Greasy side chains, charged groups and exposed backbone lie close together at this site, and a binder has to cover the first without leaving the others short of partners. The target is a glutaredoxin domain-containing protein from Mortierellaceae fungi, possibly just one domain of it, and the binder is a nanobody. Every structure here is a computed model, and every binding outcome is a prediction drawn from such models.

Target sequence: MIDTNRIMVFSKTYCPYSAGAKKLLKSYTNDFKVLEVDLEEDGDNIKKVLTRITNGHSTYPSIFFNGESIGGKDKLQAMEDRAELKSRLESLGVSMVQ

Starting nanobody: QVKLEESGGGLVQAGRSLRLSCAASEHMLSIYSLGWFRQAPGKERESVAVIGWFFGDTSYADSVKGRFTISRDNAKKTLYLQMNSLKPEDTAVYYCAARLFGIPRFDSWGQGTQVTVSS

Predicted complex (target, then binder):
């Protein structure tokens, strides 16, 4: 079975939480897609869509694993703090860095 | 749920081309990815091509790489499959399918359109 990429990060270029999330993910994998919403002409509409599909998560970053919202930087960091992030990323089938 | 409707199937000679279309309902904003699947008689349904809705990233089955191209037009809410260099083994019912955010599988399906490739 074929599939598309499994990690999506909706981000703002100037947001320190967004930068932190990308840095943390990059320590484990380069296999993720980033949309810098502040650079998009349609950024306000993207925010409305993200808020709706996450049932209220309207801040950045907004992170999805295999199409499911995991929330933002605090949730990602909590996985790291519990030593669960690496195994969770491996379960997605993404290419891991060493 | 997304309502999906395929069109463009038919009878075509081997070596020729065919373009399938899939019209999607107005619920496009929740779509994670779209795909084309096919099922030949007596065989299981198989994935042919998938495209991510937001980023446009694509993946293809090995059997169709270089011959088939999946694309989308978000403004028209339409998915396409351009099928070039068709072979008799491409004969199948082709289905359009959608996967929504929060759902781990394709769960919205069209009715299917028959493609028959004669030698």

Numbering is sequential along each chain, not by an antibody scheme. Residues belong to the nanobody unless marked as the target's. Each variant is built on, and compared with, the template, meaning the best design so far.

Before Ser33 to His goes on the order sheet, does it hurt binding?

Prediction: No, it is essentially neutral. Ser33, in CDR1, only grazes target Thr4, and histidine brushes target Thr4 and Asn5 just as lightly. The larger polar ring seems to find no real partner, and the template stands.

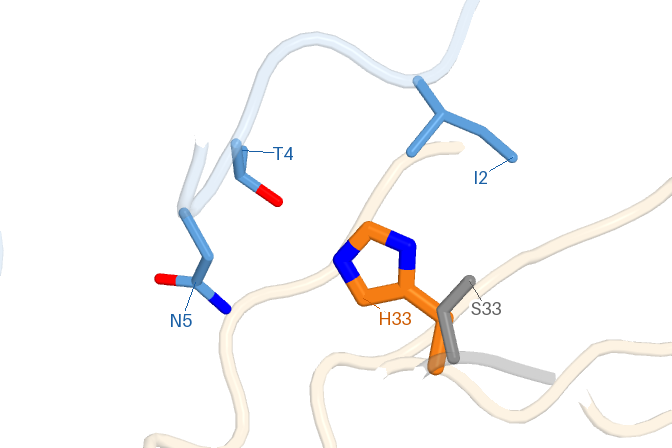
Ser33 to His near target Ile2, Thr4 and Asn5, with the old side chain gray, the new one orange and the target blue. Only one of the repeated predictions is pictured each time, with dashes for its possible hydrogen bonds; the text goes by what most predictions agree on, which may be fewer bonds.

How do Tyr32 to Phe and Ile103 to Arg together affect the favourability of binding?

Prediction: It goes up. In CDR1, Phe32 gives up tyrosine's hydrogen bond to the target Asn5 backbone but still rests against target Met8, Asn66 and Gly67. Position 103, in CDR3, has no lasting contact before or after. The contacts do not explain the gain, and neither swap can be credited alone. Both enter the template.

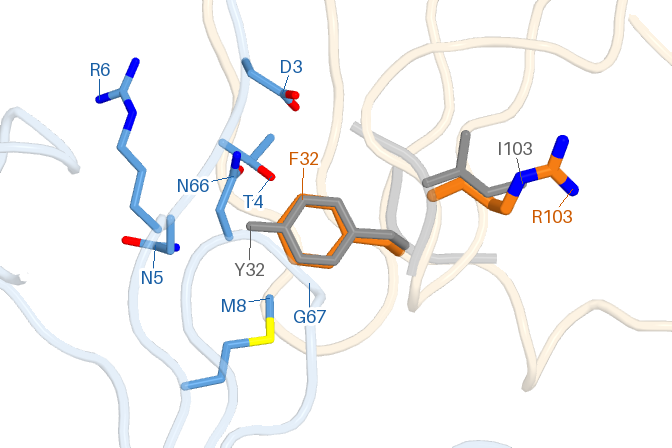
Tyr32 to Phe and Ile103 to Arg, with target Asn5, Met8, Asn66 and Gly67.

For the Gly52 to Arg variant, which way does binding move?

Prediction: Sharply downward. Gly52, in CDR2, lies just within reach of target Thr4. With arginine, the model finds no reliable placement for the nanobody, perhaps because a long, charged side chain has no room there.

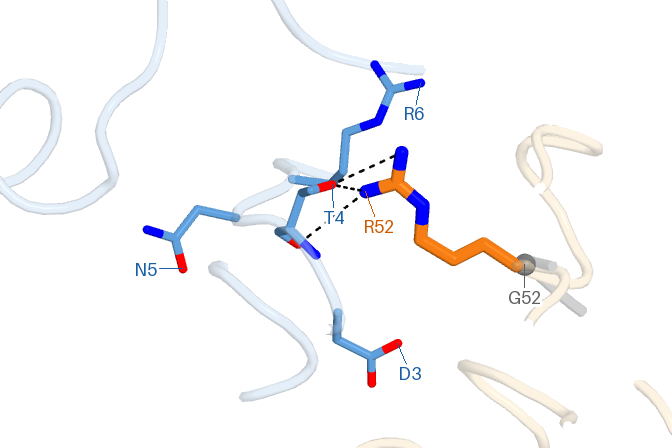
Gly52 to Arg beside target Asp3, Thr4, Asn5 and Arg6.

Would Ser59 to Arg cost any binding?

Prediction: No, it makes little difference. This CDR2 position keeps its contact with target Ile2 and its hydrogen bond to the target Asp3 backbone. Arginine also reaches target Thr4, but Val50 loses that contact, and the new positive charge sits near target Arg6. Gains and costs may cancel, and Ser59 stays.

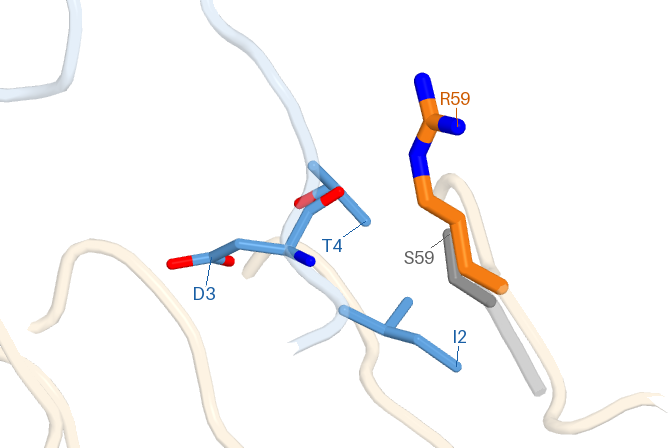
Ser59 to Arg with target Ile2, Asp3 and Thr4.

What does Gly102 to Lys do to the favourability of binding?

Prediction: It goes down. Lysine preserves this CDR3 position's backbone hydrogen bond with target Gly67 and adds a bond to the target Ile53 backbone. However, Asp57 and Ser59 lose their backbone partners, and Val50 leaves target Thr4. Accommodating a side chain here may unsettle the rest of the interface.

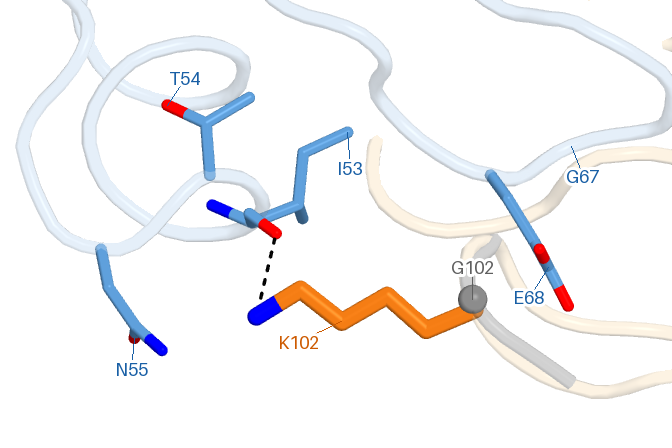
Gly102 to Lys near target Ile53, Gly67 and Glu68.

With Asp57 to Tyr and Ser59 to Asp, in which direction does binding change?

Prediction: Steeply downward. The original CDR2 residues hydrogen-bond to the backbone of target Asn5 and Asp3, respectively, and the variant has no dependable pose. Losing those bonds, or placing an acid near target Asp3, could be responsible, but the swaps cannot be separated.

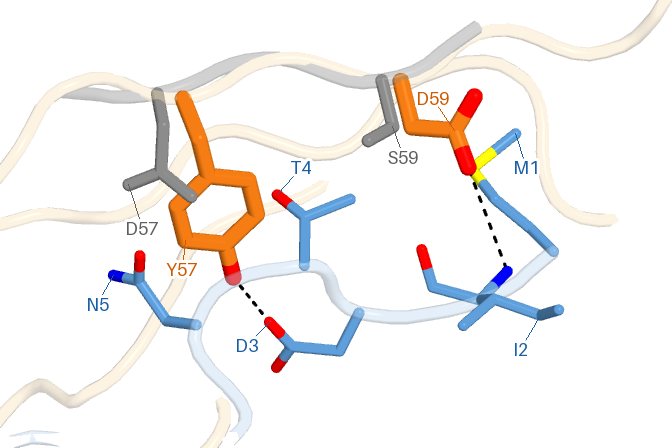
Asp57 to Tyr and Ser59 to Asp along target Met1 through Asn5.

Before I order Phe101 to Tyr, does it harm binding?

Prediction: Yes, severely. Phe101, in CDR3, nestles among target Met8, Ile53, Phe64 and Gly67. Tyrosine adds only a hydroxyl, yet the complex can no longer be modelled with confidence. This largely nonpolar hollow probably offers that group neither space nor a partner.

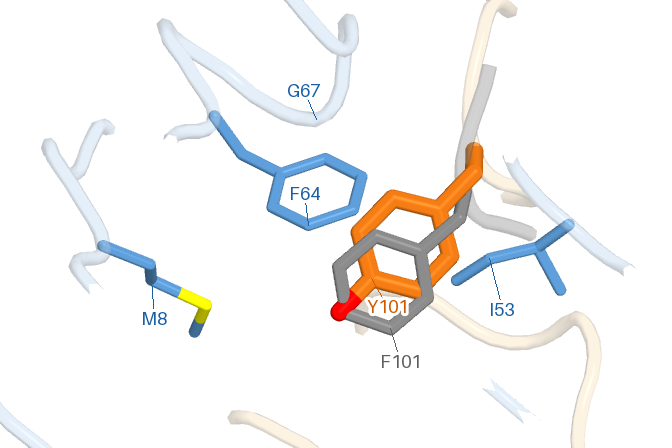
Phe101 to Tyr among target Met8, Ile53, Phe64 and Gly67.

How is the favourability of binding affected by Phe55 to Glu?

Prediction: It falls a long way. Phe55, in CDR2, covers target strand residues Met8, Lys33, Val34 and Leu35. Glutamate yields no convincing pose, even with target Lys33 as a possible partner. The patch appears to need nonpolar cover more than an opposite charge.

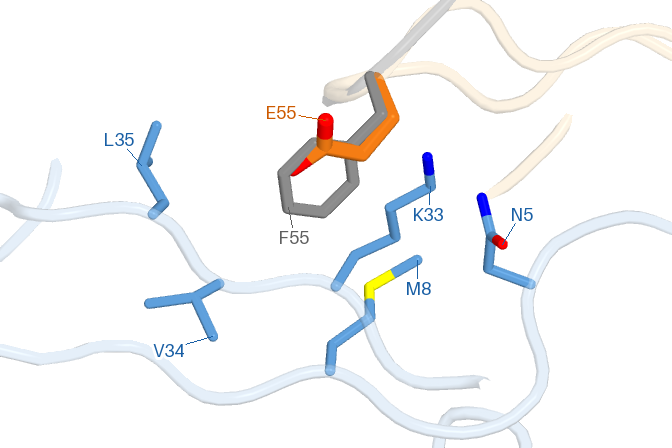
Phe55 to Glu, laid onto the template's pose, with target Met8, Lys33, Val34 and Leu35.

For Ser33 to Leu, what is the direction of any change in binding?

Prediction: Upward. Leucine settles against target Asn5, where serine made only a glancing contact with target Thr4. Phe32 also reaches target Asn5, and Asp57 trades its contacts with target Thr4 and Asn5 for a salt bridge to target Lys33. A branched nonpolar side chain seems to fill this space better than serine or histidine. Leu33 joins the template.

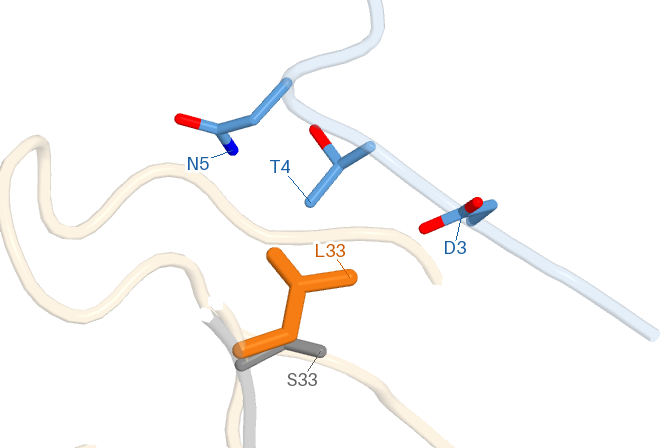
Ser33 to Leu beside target Asp3, Thr4 and Asn5.

Does Leu29 to Asn hurt binding?

Prediction: Yes, binding suffers. Both residues at this CDR1 position touch Val49 on a target helix, but an amide is likely a poorer match for valine's methyl groups. Phe37 also loses touch with target Met1, and Ser59 loses its bond to target Asp3.

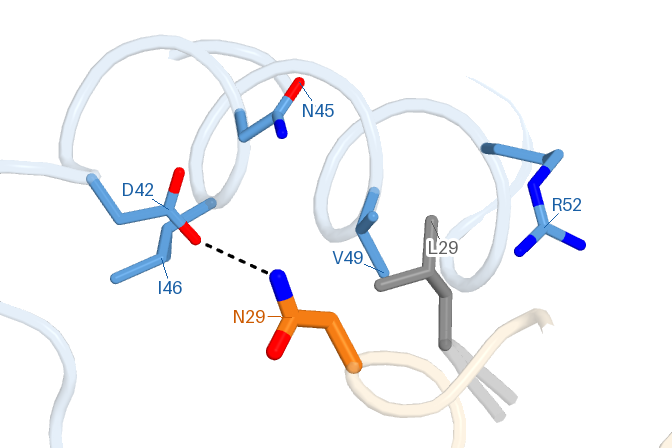
Leu29 to Asn near target Asn45, Ile46 and Val49.

Does Phe55 to Trp make binding more or less favourable?

Prediction: Less favourable. Tryptophan keeps all of phenylalanine's partners, reaches target Phe10 and hydrogen-bonds to the target Val34 backbone, while Phe37 loses target Met1. The local contacts do not account for the decline, though the bigger ring may fit less comfortably.

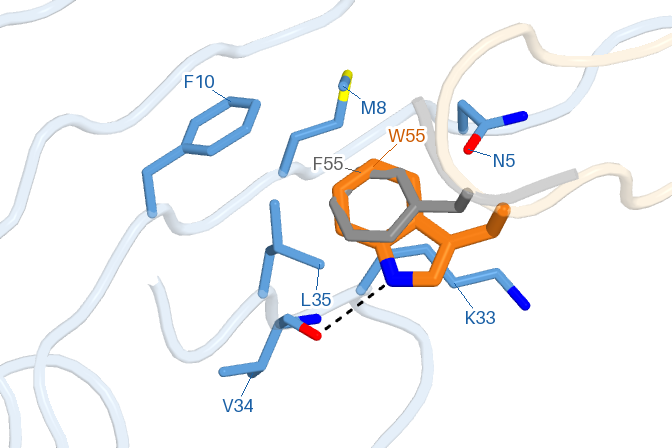
Phe55 to Trp against target Met8, Phe10, Lys33, Val34 and Leu35.

Which way do Phe32 to Leu and Gly52 to Leu move binding?

Prediction: Downward. Leu32 retains target Met8 but lets go of target Asn5, Asn66 and Gly67, while Leu52 presses on target Asn5. Ser30 also loses a hydrogen bond to target Arg52. The missing ring, crowding at position 52, or both may be to blame.

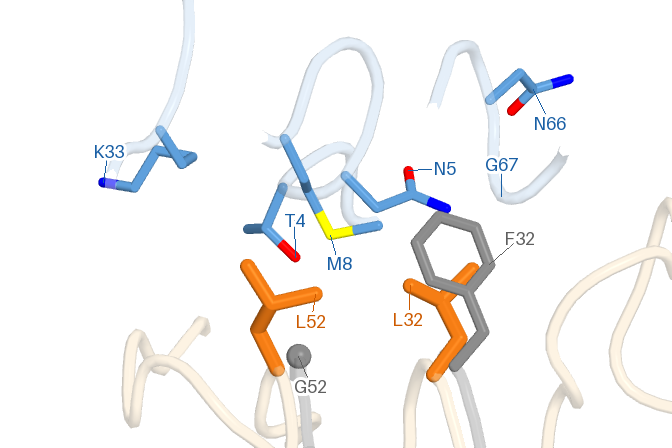
Phe32 to Leu and Gly52 to Leu, with target Asn5, Met8, Asn66 and Gly67.

If Ser30 to Glu goes on the order sheet, does binding suffer?

Prediction: No, it actually improves. In CDR1, serine's hydrogen bond to Arg52 on the target helix becomes a salt bridge, a plausible source of the gain. The neighbours adjust too: Leu29 reaches target Ile46, and Phe32 and Leu33 meet target Arg6, although Asp57 loses its bridge to target Lys33. Glu30 is carried into the template.

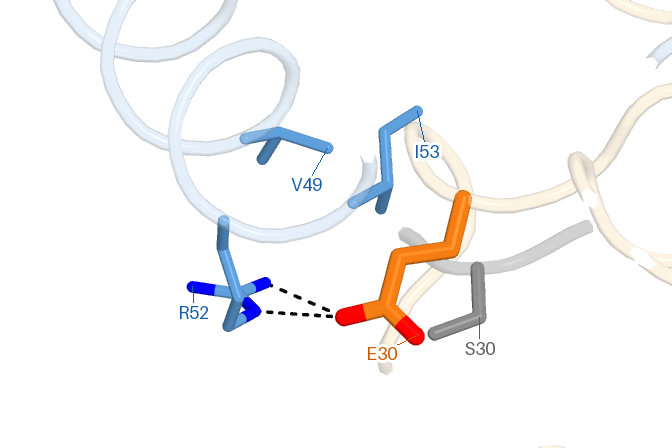
Ser30 to Glu with target Val49, Arg52 and Ile53.

What happens to the favourability of binding with Phe55 to Thr?

Prediction: It drops sharply. Threonine hydrogen-bonds to target Asn5 and still touches target Met8 and Lys33, but no longer reaches target Val34 or Leu35. Phe32 and Leu33 also slip off target Arg6. One polar bond seems a poor exchange for the ring's coverage.

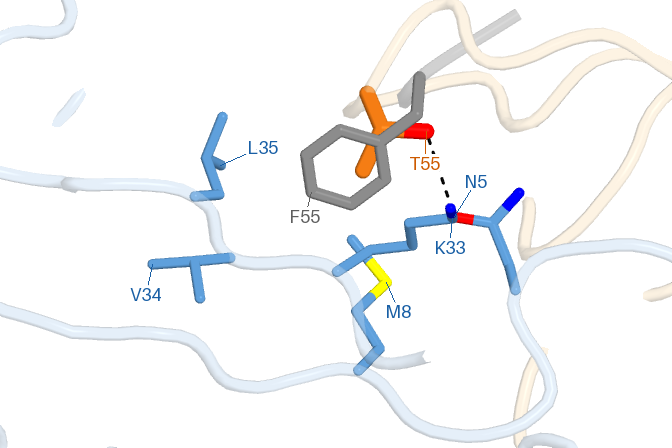
Phe55 to Thr with target Asn5, Met8, Lys33, Val34 and Leu35.

For Phe55 to Trp combined with Arg99 to Lys, where does binding go?

Prediction: Far downward. Tryptophan makes the same contacts as before. In CDR3, Arg99 hydrogen-bonds to both the side chain and backbone of target Asn66, which lysine hardly touches. Tryptophan alone cost less on an earlier template, so losing arginine's bonds probably adds to the damage, though that swap is not tested by itself.

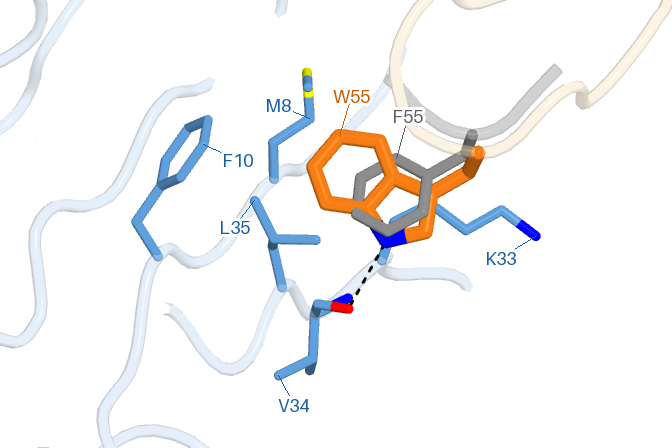
The Phe55 to Trp swap of this pair, with target Met8, Phe10, Lys33, Val34 and Leu35.

Would ordering Gly102 to Leu set binding back?

Prediction: Yes, it weakens. The backbone bond with target Gly67 survives, and leucine adds contacts with target Glu68 and Ser69. Yet Leu33 and Phe32 lose target Arg6, as does the Asp57 backbone. As with lysine, local gains come with distant losses, suggesting that glycine's smallness or flexibility helps seat the nanobody.

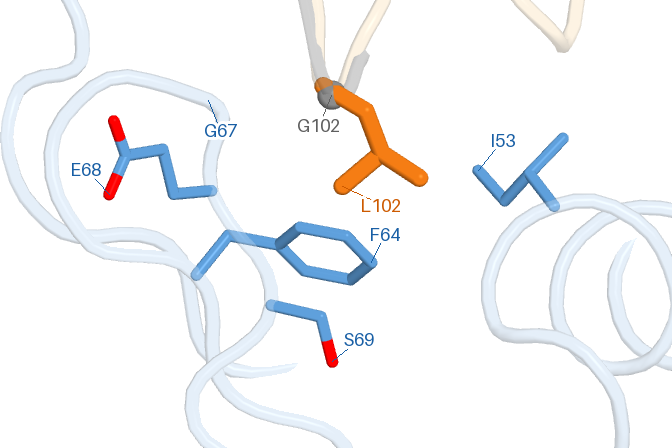
Gly102 to Leu near target Gly67, Glu68 and Ser69.

How does Phe32 to Gln affect the favourability of binding?

Prediction: It goes down greatly. Glutamine bonds to the target Asn5 backbone, as the original tyrosine did, but gives up the ring's contacts with target Arg6, Met8, Asn66 and Gly67. Broad packing appears to matter more here than that hydrogen bond.

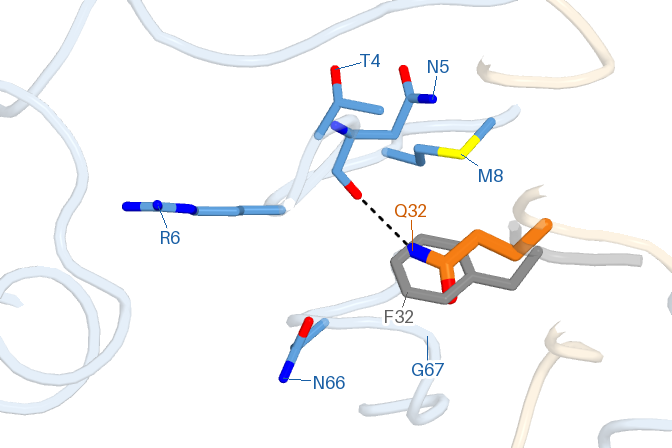
Phe32 to Gln with target Asn5, Arg6, Met8, Asn66 and Gly67.

For the Phe55 to Arg variant, in which direction does binding shift?

Prediction: Downward. Arginine holds no stable contact with the strand patch, and the nanobody changes pose. Trp53 now meets target Met8 and Asn5, while Leu29 leaves target Asn45 and Ile46. This rearrangement may explain why arginine costs less than glutamate or threonine.

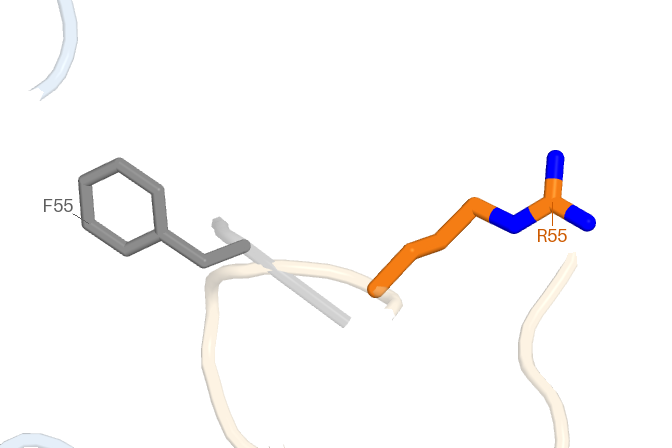
Phe55 to Arg, with the template laid onto the new pose and no target residue close enough to draw.

The best design overall carries Ser30 to Glu, Tyr32 to Phe, Ser33 to Leu and Ile103 to Arg. It is predicted to bind far better than the starting nanobody, and its interface is modelled with confidence.

Final nanobody: QVKLEESGGGLVQAGRSLRLSCAASEHMLEIFLLGWFRQAPGKERESVAVIGWFFGDTSYADSVKGRFTISRDNAKKTLYLQMNSLKPEDTAVYYCAARLFGRPRFDSWGQGTQVTVSS

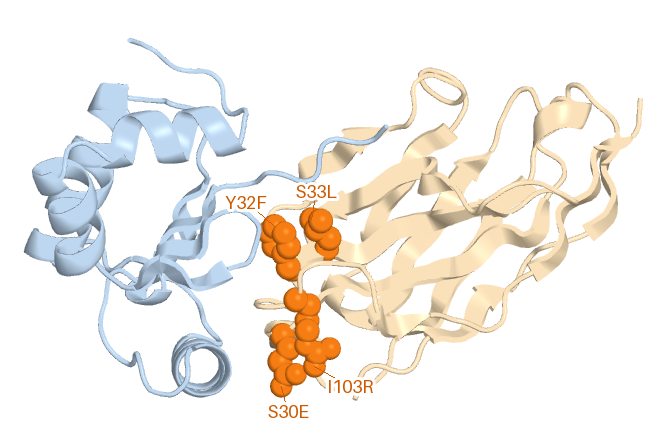
The whole final complex, with the target pale blue, the nanobody pale orange and the changed side chains as orange spheres.

So what does this target want from a binder? The predictions favour phenylalanines at positions 32, 55 and 101, gathered around target Met8, with Phe54 alongside. They favour leucine at 29 against the target helix, leucine at 33 against the target's N-terminal stretch, and glutamate at 30 facing target Arg52. Around this core, Arg99 and Gly102 hold the target loop at Asn66 and Gly67, while Asp57 and Ser59 bond to target Arg6 and Asp3, though position 59 also tolerates arginine.

The predictions disfavour polar or charged replacements for the three central rings, even one added hydroxyl at 101, and a larger ring at 55. Positions 52 and 102 look best left as glycine. Extra contacts alone are a poor guide, since several swaps gain them and still weaken predicted binding.